The target is a DUF3892 domain-containing protein from Actinomycetes, possibly a single domain of it. Its site combines strand residues with nearby loops and the C-terminal tail.

Target sequence: MAEYEIVCTVQTGCTAGGHILAVGRGGDVLRVDDVYTSMDNGDRYFTDADGRKAYVRKWACTCGVGTLKSAADATLRNNLDSLPLCG

Starting nanobody (VHH): EVQLVESGGRLVRTGGSLRLSCAASGRTSSIYATGWFRQAPGKEREVVAAIVPRYDLTWHADFVKGRFTISRDNAKNTVYLQMNSLKPEDTAVYYCAAPDRPLRTDEDYDYWGQGTQVTVSS

Folding the sequences together gives this model.
Amino acid sequence: MAEYEIVCTVQTGCTAGGHILAVGRGGDVLRVDDVYTSMDNGDRYFTDADGRKAYVRKWACTCGVGTLKSAADATLRNNLDSLPLCG
Amino acid sequence: EVQLVESGGRLVRTGGSLRLSCAASGRTSSIYATGWFRQAPGKEREVVAAIVPRYDLTWHADFVKGRFTISRDNAKNTVYLQMNSLKPEDTAVYYCAAPDRPLRTDEDYDYWGQGTQVTVSS
Repeated sequence: MAEYEIVCTVQTGCTAGGHILAVGRGGDVLRVDDVYTSMDNGDRYFTDADGRKAYVRKWACTCGVGTLKSAADATLRNNLDSLPLCG
Repeated sequence: EVQLVESGGRLVRTGGSLRLSCAASGRTSSIYATGWFRQAPGKEREVVAAIVPRYDLTWHADFVKGRFTISRDNAKNTVYLQMNSLKPEDTAVYYCAAPDRPLRTDEDYDYWGQGTQVTVSS
């Protein structure tokens, strides 16, 4: 089991507005499908903004395609959605 | 500057197949993503599919999943939309579009083609 920090996102538009398709980790860009497989194998993913760590979970987007979301308190910044774009 | 030109739209029968092309010219090395959109008369334009070639990533709207496939020819500056099992509800003008920068939403597309008409008859 490993823990990985997500530092950036790759997004596109979807019928729900926006959709994370991939994330950046340790110099690599991983597709959401690969992150899902990694999570199924026991790995964990987190964001860290301002010293506050939030774990990432699978999310069923209303567009019908799976994505990722931070398990963040609604009163805190949503760290995953606040990350810079990977480019 | 980027120019986008759609082609391939035509009349097809329900259940038929059609392949649309989006040819890009100009500063094509800066294209981050290409999206296919459609707009039927009296309806809002809606995103159908998108591709981010740098990461080999695709997204398809749920209403076309399993029927439409976006793809890119690595040797050409051309993005395709393969449309199978066509329905009358797919009748629309189809547009390809590209952003000027990495994007977050479907509202961030800057360059648009003129559109190509797809008509699906009963």

The target's strands offer nonpolar Val10, Leu21 and Val29 alongside Thr12 and Arg31, and its tail ends in Leu85, Cys86 and Gly87. Numbering runs sequentially along each chain, without an antibody scheme. All structures and binding outcomes are computational estimates, and none has been measured. Each candidate carries substitutions in the parent sequence, the best nanobody so far.

## Candidate 1: P99A

Pro99, in CDR3, has no stable contact with the target. With alanine there, predicted affinity rises, and this becomes the parent sequence. Ala99 makes no stable contact either, and binder Ala50 and Asp106 lose interactions, so contacts do not explain the gain. Removing proline's backbone constraint may help the loop settle.

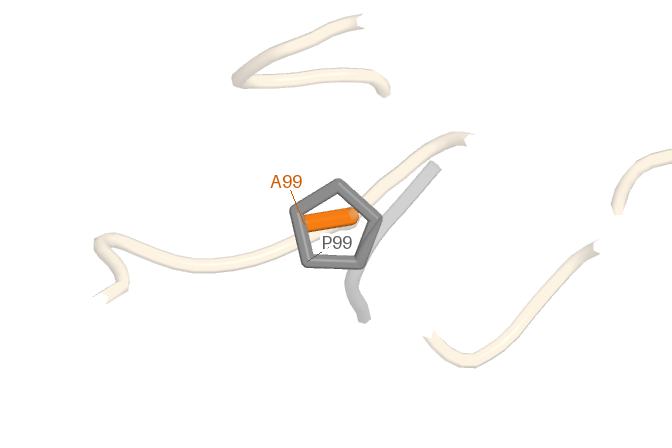
P99A, with no target residue near enough to draw; close-ups show old side chains gray, new ones orange and target residues blue. Each close-up shows one of several predicted models, with close polar atoms joined by dashes; a bond that most other predictions lack is treated as absent in the text.

## Candidate 2: R54K+L57I+L103I

In CDR2, Arg54 grazes target Gly87, and Leu57 rests against Val10, Leu21, Ala22 and Arg31. CDR3's Leu103 meets target Thr12. Computed binding goes down. Lys54 hydrogen-bonds to Gly87 and Ile103 adds Gln11, but Ile57 loses Ala22, while binder Tyr32 and Tyr55 lose packing against Gly87. These losses may outweigh the gains.

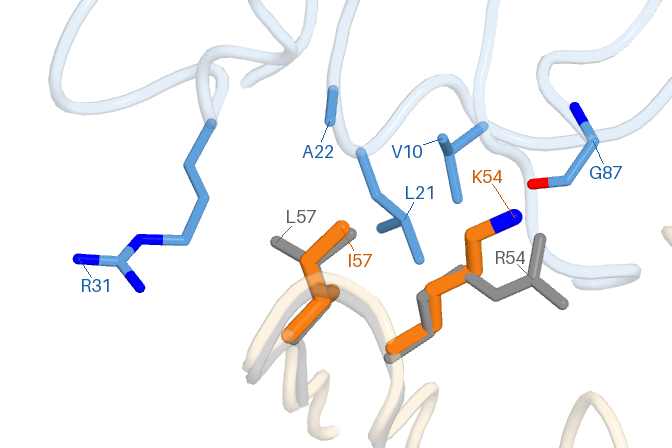
L57I and R54K with target Val10, Leu21, Ala22, Arg31 and Gly87.

## Candidate 3: L103H

Histidine replaces the leucine lying against target Thr12. Predicted binding is weaker. His103 only skims Thr12 and its surroundings, suggesting that a flat, polar ring fits less well against threonine's methyl group.

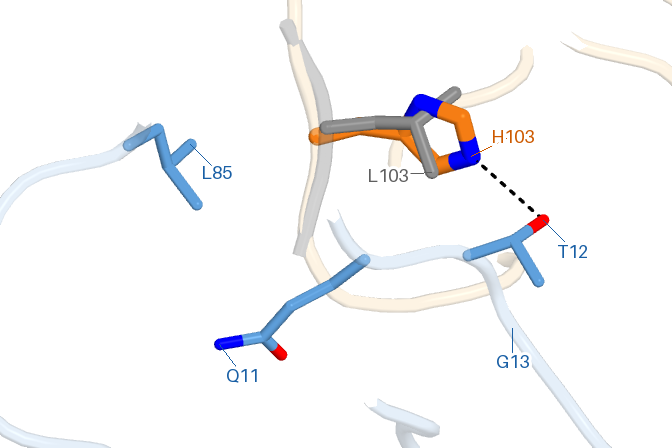
L103H with target Gln11, Thr12, Gly13 and Leu85.

## Candidate 4: V52F+R54K+Y55F

Val52 and Arg54 lightly touch target Val10 and Gly87, respectively. Tyr55 covers target Val10, Val29 and Gly87, hydrogen-bonding to the last. Predicted affinity is essentially unchanged, and the parent sequence stays. Phe52 spans Val10, Thr12 and Leu21, while Phe55 trades Gly87 for Cys86 and Lys54 bonds to Gly87. Gains and losses may cancel.

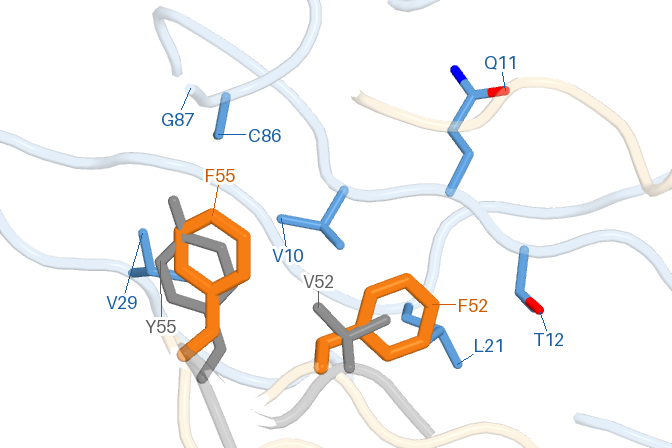
V52F and Y55F with target Val10, Thr12, Leu21, Val29, Cys86 and Gly87.

## Candidate 5: R54K

Only Arg54, at the edge of target Gly87, changes. Computed binding holds about level, and the substitution is not kept. Lys54 lies against Gly87 and preserves the positive charge, so the two side chains appear interchangeable here.

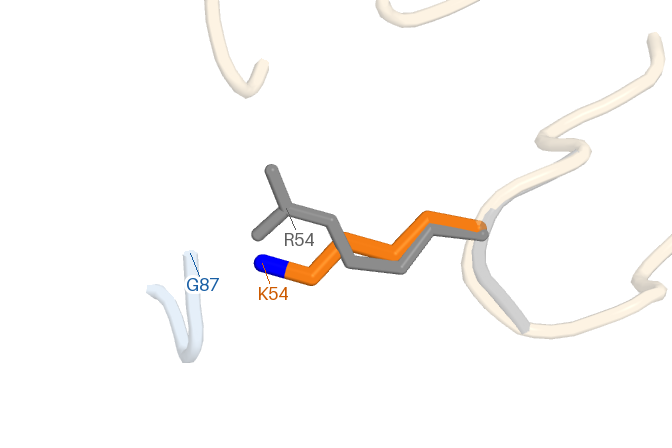
R54K beside target Gly87.

## Candidate 6: A50H+R54Q+D56Y

Ala50 grazes target Thr12, Arg54 grazes Gly87, and Asp56 hydrogen-bonds through its backbone to target Arg31. By the model, this candidate is far less likely to bind. No reliable pose emerges. Crowding by the larger rings or loss of charge could be responsible.

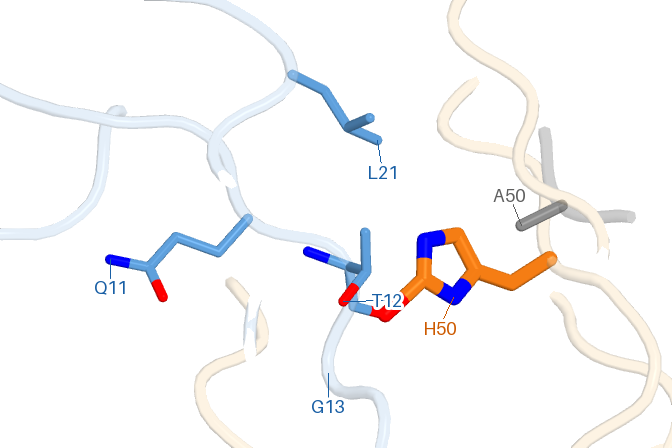
A50H with target Gln11, Thr12, Gly13 and Leu21.

## Candidate 7: A50V+D56Y+R104A

Ala50 and Asp56 face target Thr12 and Arg31. Arg104 hydrogen-bonds to the target backbone at Asp81 and Leu83 and leans on Leu85. Predicted affinity falls sharply. All three replacements make only glancing contacts. Alanine lacks arginine's reach and side-chain donors, a plausible cost, though the bond to Arg31 also disappears.

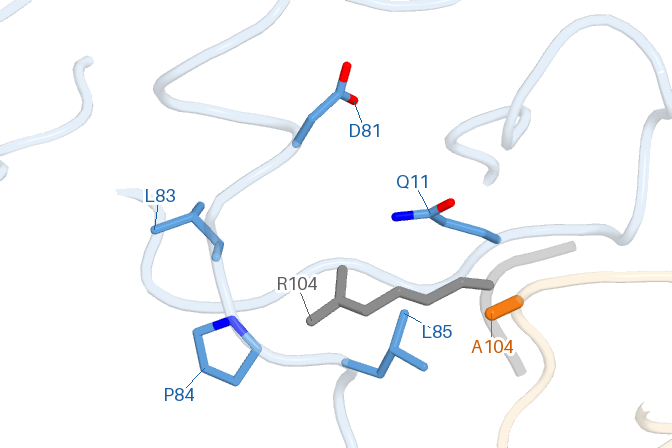
R104A with target Asp81, Leu83, Pro84 and Leu85.

## Candidate 8: T105I

Thr105 brushes target Gly13, Gly17 and Gly18. The substitution is computed to be unfavorable. Ile105 gains a backbone hydrogen bond with target Gln11 and contacts Thr12 and Leu21, but binder Leu57 loses Leu21 and Tyr55 loses packing against Gly87. The new contacts seem to displace more useful ones.

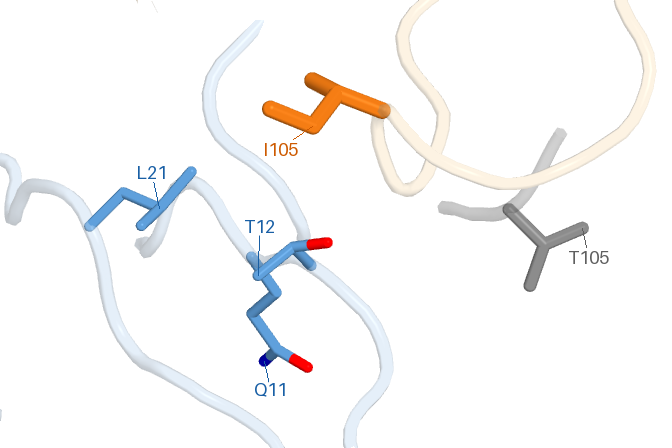
T105I with target Gln11, Thr12 and Leu21, the old binder overlaid on the new pose.

## Candidate 9: V52L+R104G+Y109V

Val52 and Tyr109 just reach target Val10 and Thr12, while Arg104 holds the backbone at target Asp81 and Leu83. Computed binding drops steeply, leaving no dependable pose. Glycine removes the bonding side chain and may loosen CDR3, although its effect is not isolated.

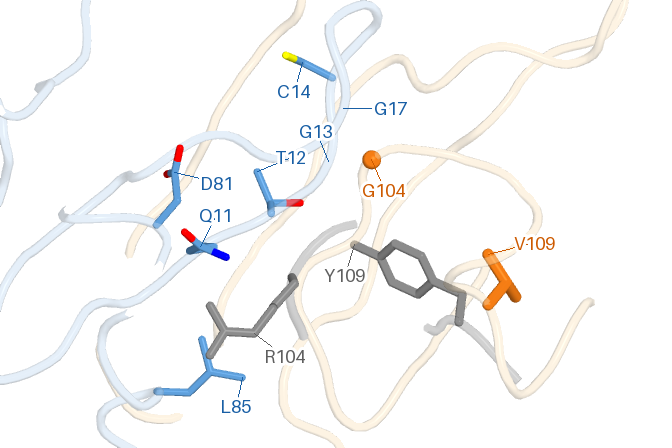
R104G and Y109V overlaid on the parent's pose, near target Thr12, Asp81 and Leu85.

## Candidate 10: D56N+A99P+L103T

Asp56 bonds to target Arg31, Leu103 meets Thr12, and Ala99, without a steady partner, reverts to proline. Predicted binding is much weaker. Asn56 and Thr103 scarcely reach the target, and binder Tyr32 releases Gly87. Undoing P99A probably adds to these losses.

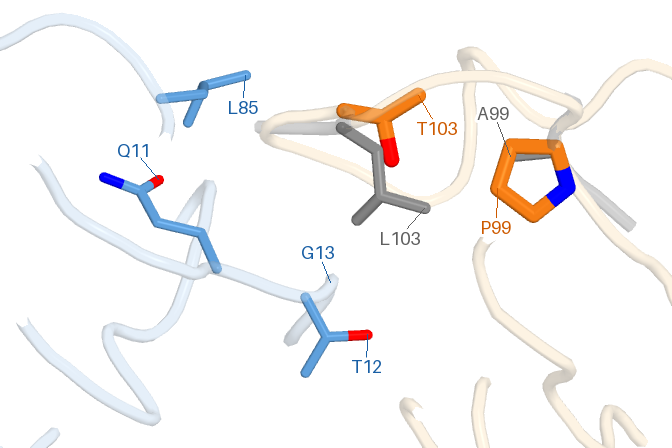
L103T and A99P with target Gln11, Thr12, Gly13 and Leu85.

## Candidate 11: Y32L+Y55T+T105H

Both tyrosines contact and hydrogen-bond to target Gly87, while Thr105 skirts Gly13, Gly17 and Gly18. The combination is computed to be strongly unfavorable, and its placement is uncertain. Losing both rings plausibly frees the target's tail and uncovers Val10 and Val29.

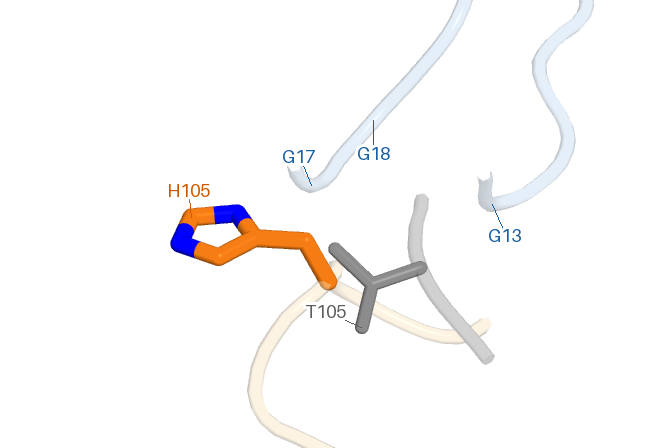
T105H overlaid on the parent's pose, near target Gly13, Gly17 and Gly18.

## Candidate 12: L57D+R104V+D106S

Leu57 covers the patch around target Leu21, Arg104 bonds to Asp81 and Leu83, and Asp106 meets Gly13. Predicted affinity falls a long way, with no trustworthy pose. Likely costs include placing a charge against nonpolar surface and removing arginine's hydrogen bonds.

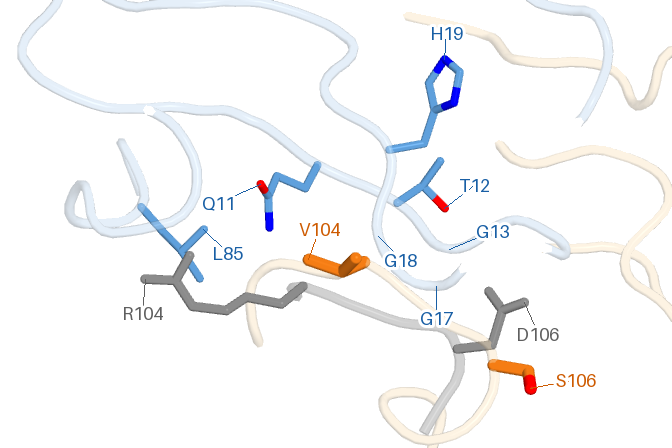
R104V and D106S overlaid on the parent's pose, near target Gly13, Gly17 and Leu85.

## Candidate 13: L57I

Leu57, against target Val10, Leu21, Ala22 and Arg31, becomes its isomer. The candidate is less likely to bind, by the model. Ile57 loses Ala22, and the hold on Gly87 loosens, although binder Asp56 gains a salt bridge to Arg31. Branching nearer the backbone apparently fits less well, which could also account for candidate 2.

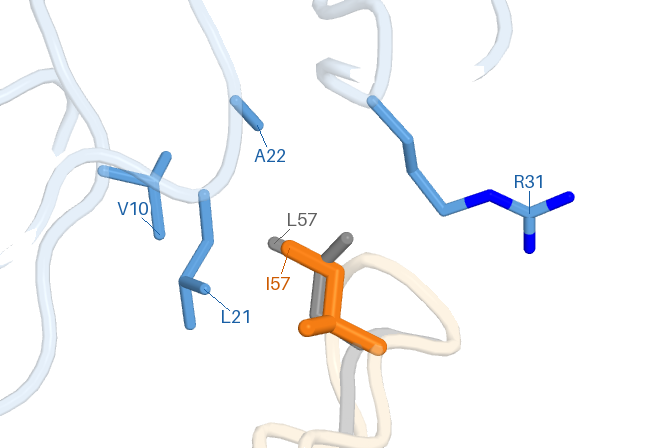
L57I with target Val10, Leu21, Ala22 and Arg31.

## Candidate 14: Y55F+D56S+L57D

These consecutive CDR2 residues together contact target Val10, Leu21, Ala22, Val29, Arg31 and Gly87. Computed binding goes far down, and no pose is convincing. As in candidate 12, the cost of stripping water from Asp57 is a reasonable but unproven explanation.

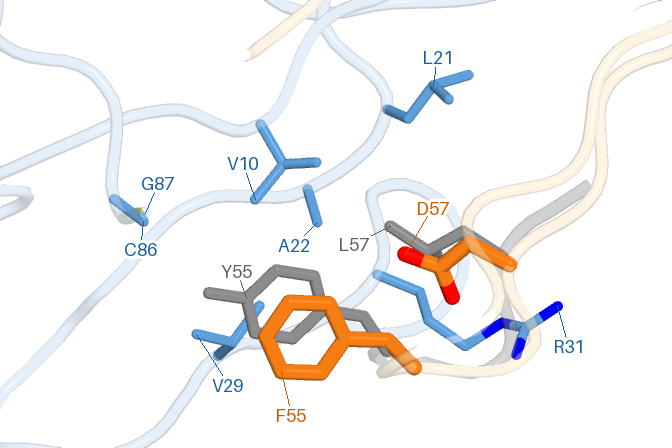
Y55F and L57D overlaid on the parent's pose, near target Val10, Leu21, Val29 and Arg31.

## Candidate 15: V52M+L103N+R104M

Val52 grazes target Val10, Leu103 meets Thr12, and Arg104 bonds to Asp81 and Leu83. Much weaker binding is predicted, without a clear pose. Methionine has length but cannot donate arginine's hydrogen bonds, and asparagine offers little nonpolar surface. Either could weaken CDR3's hold.

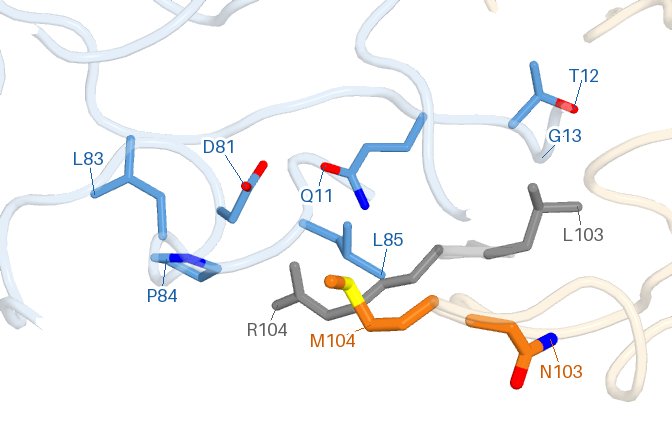
R104M and L103N overlaid on the parent's pose, near target Thr12, Asp81, Leu83 and Leu85.

## Candidate 16: W59R+P102N+L103Q

Trp59 spreads over target Thr12, Cys14, His19, Leu21, Cys63 and Val65. Pro102 rests on target Leu85 and Gly87, and Leu103 on Thr12. The model finds binding far less likely and cannot place the nanobody reliably. The polar replacements probably sacrifice hydrophobic packing across the site.

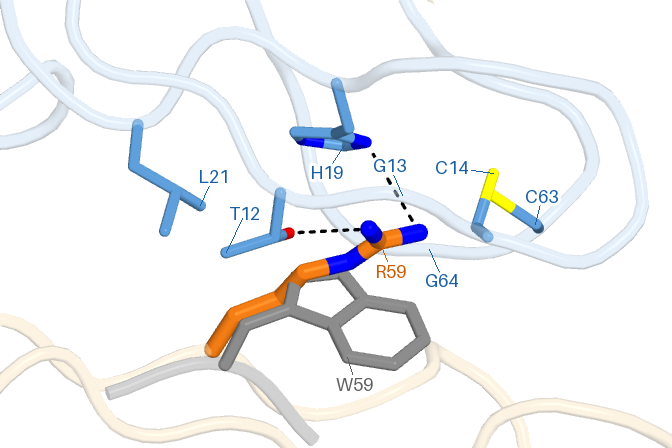
W59R with target Thr12, Cys14, His19, Leu21 and Cys63.

## Candidate 17: L57W

Tryptophan replaces the leucine seated among target Val10, Leu21, Ala22 and Arg31. Predicted affinity plunges, and no credible pose remains. The indole is probably too large, suggesting that hydrophobicity alone does not satisfy this position.

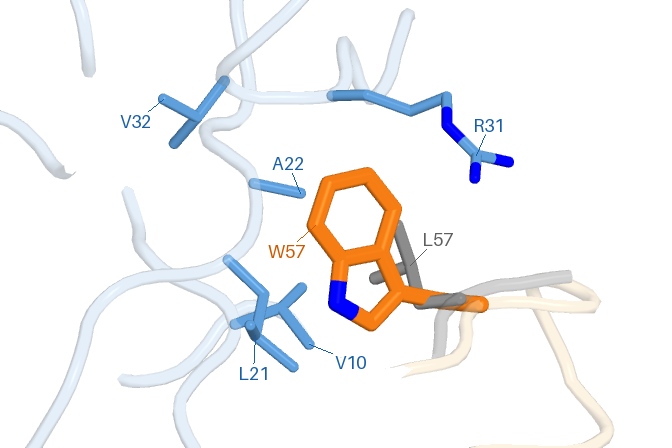
L57W overlaid on the parent's pose, near target Val10, Leu21, Ala22 and Arg31.

## Candidate 18: V52F+Y55F+L103I

Val52 just reaches target Val10, Tyr55 covers Val10, Val29 and Gly87, and Leu103 meets Thr12. Computed binding goes up, and all three substitutions are kept. Phe52 spans target Val10, Thr12 and Leu21, and Phe55 lies on Val10, Val29 and Cys86. Binder Tyr32 shifts its hydrogen bond to Cys86.

Fuller coverage of the nonpolar strands may help, yet candidate 4 has both phenylalanines without a gain. This candidate differs from it by keeping Arg54 and adding Ile103, whose faint contacts do not explain the advantage.

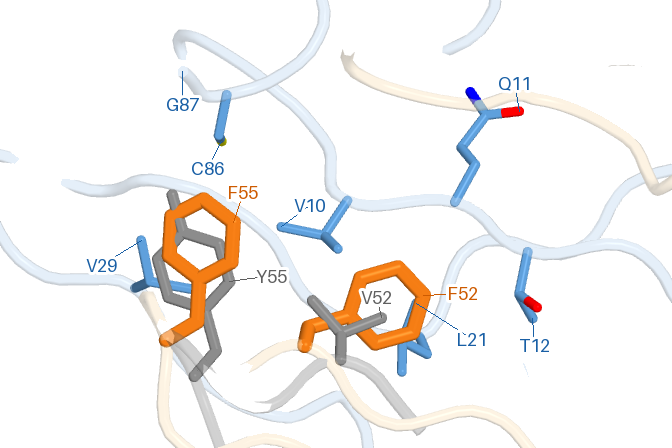
V52F and Y55F with target Val10, Thr12, Leu21, Val29 and Cys86.

## What the predictions favor

The best design is candidate 18, carrying V52F+Y55F+P99A+L103I. Its predicted binding is far stronger than the starting nanobody's, and its interface is modelled with confidence.

Final sequence: EVQLVESGGRLVRTGGSLRLSCAASGRTSSIYATGWFRQAPGKEREVVAAIFPRFDLTWHADFVKGRFTISRDNAKNTVYLQMNSLKPEDTAVYYCAAADRPIRTDEDYDYWGQGTQVTVSS

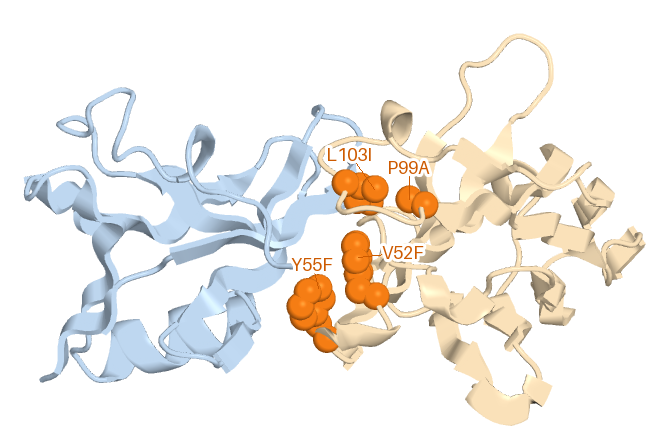
The final complex, with the target pale blue, the binder pale orange and side chains changed from the start as orange spheres.

The predictions favor a hydrophobic CDR2 over the target's strands, with phenylalanines at 52 and 55, leucine at 57 and tryptophan at 59. The evidence is most direct for Leu57, where both isoleucine and tryptophan lower predicted affinity.

Along the target's tail, binder Tyr32 and Arg104 supply hydrogen bonds to the backbone and Pro102 rests on Leu85, although these residues, like Trp59, are changed only in combinations. Position 54 accepts arginine or lysine, 99 favors alanine over proline, and 103 appears to prefer an aliphatic side chain.

The predictions argue against histidine at 103 and isoleucine at 105, and against combinations that put a charge at 57, replace Asp56 or Arg104, or strip aromatic rings from the interface.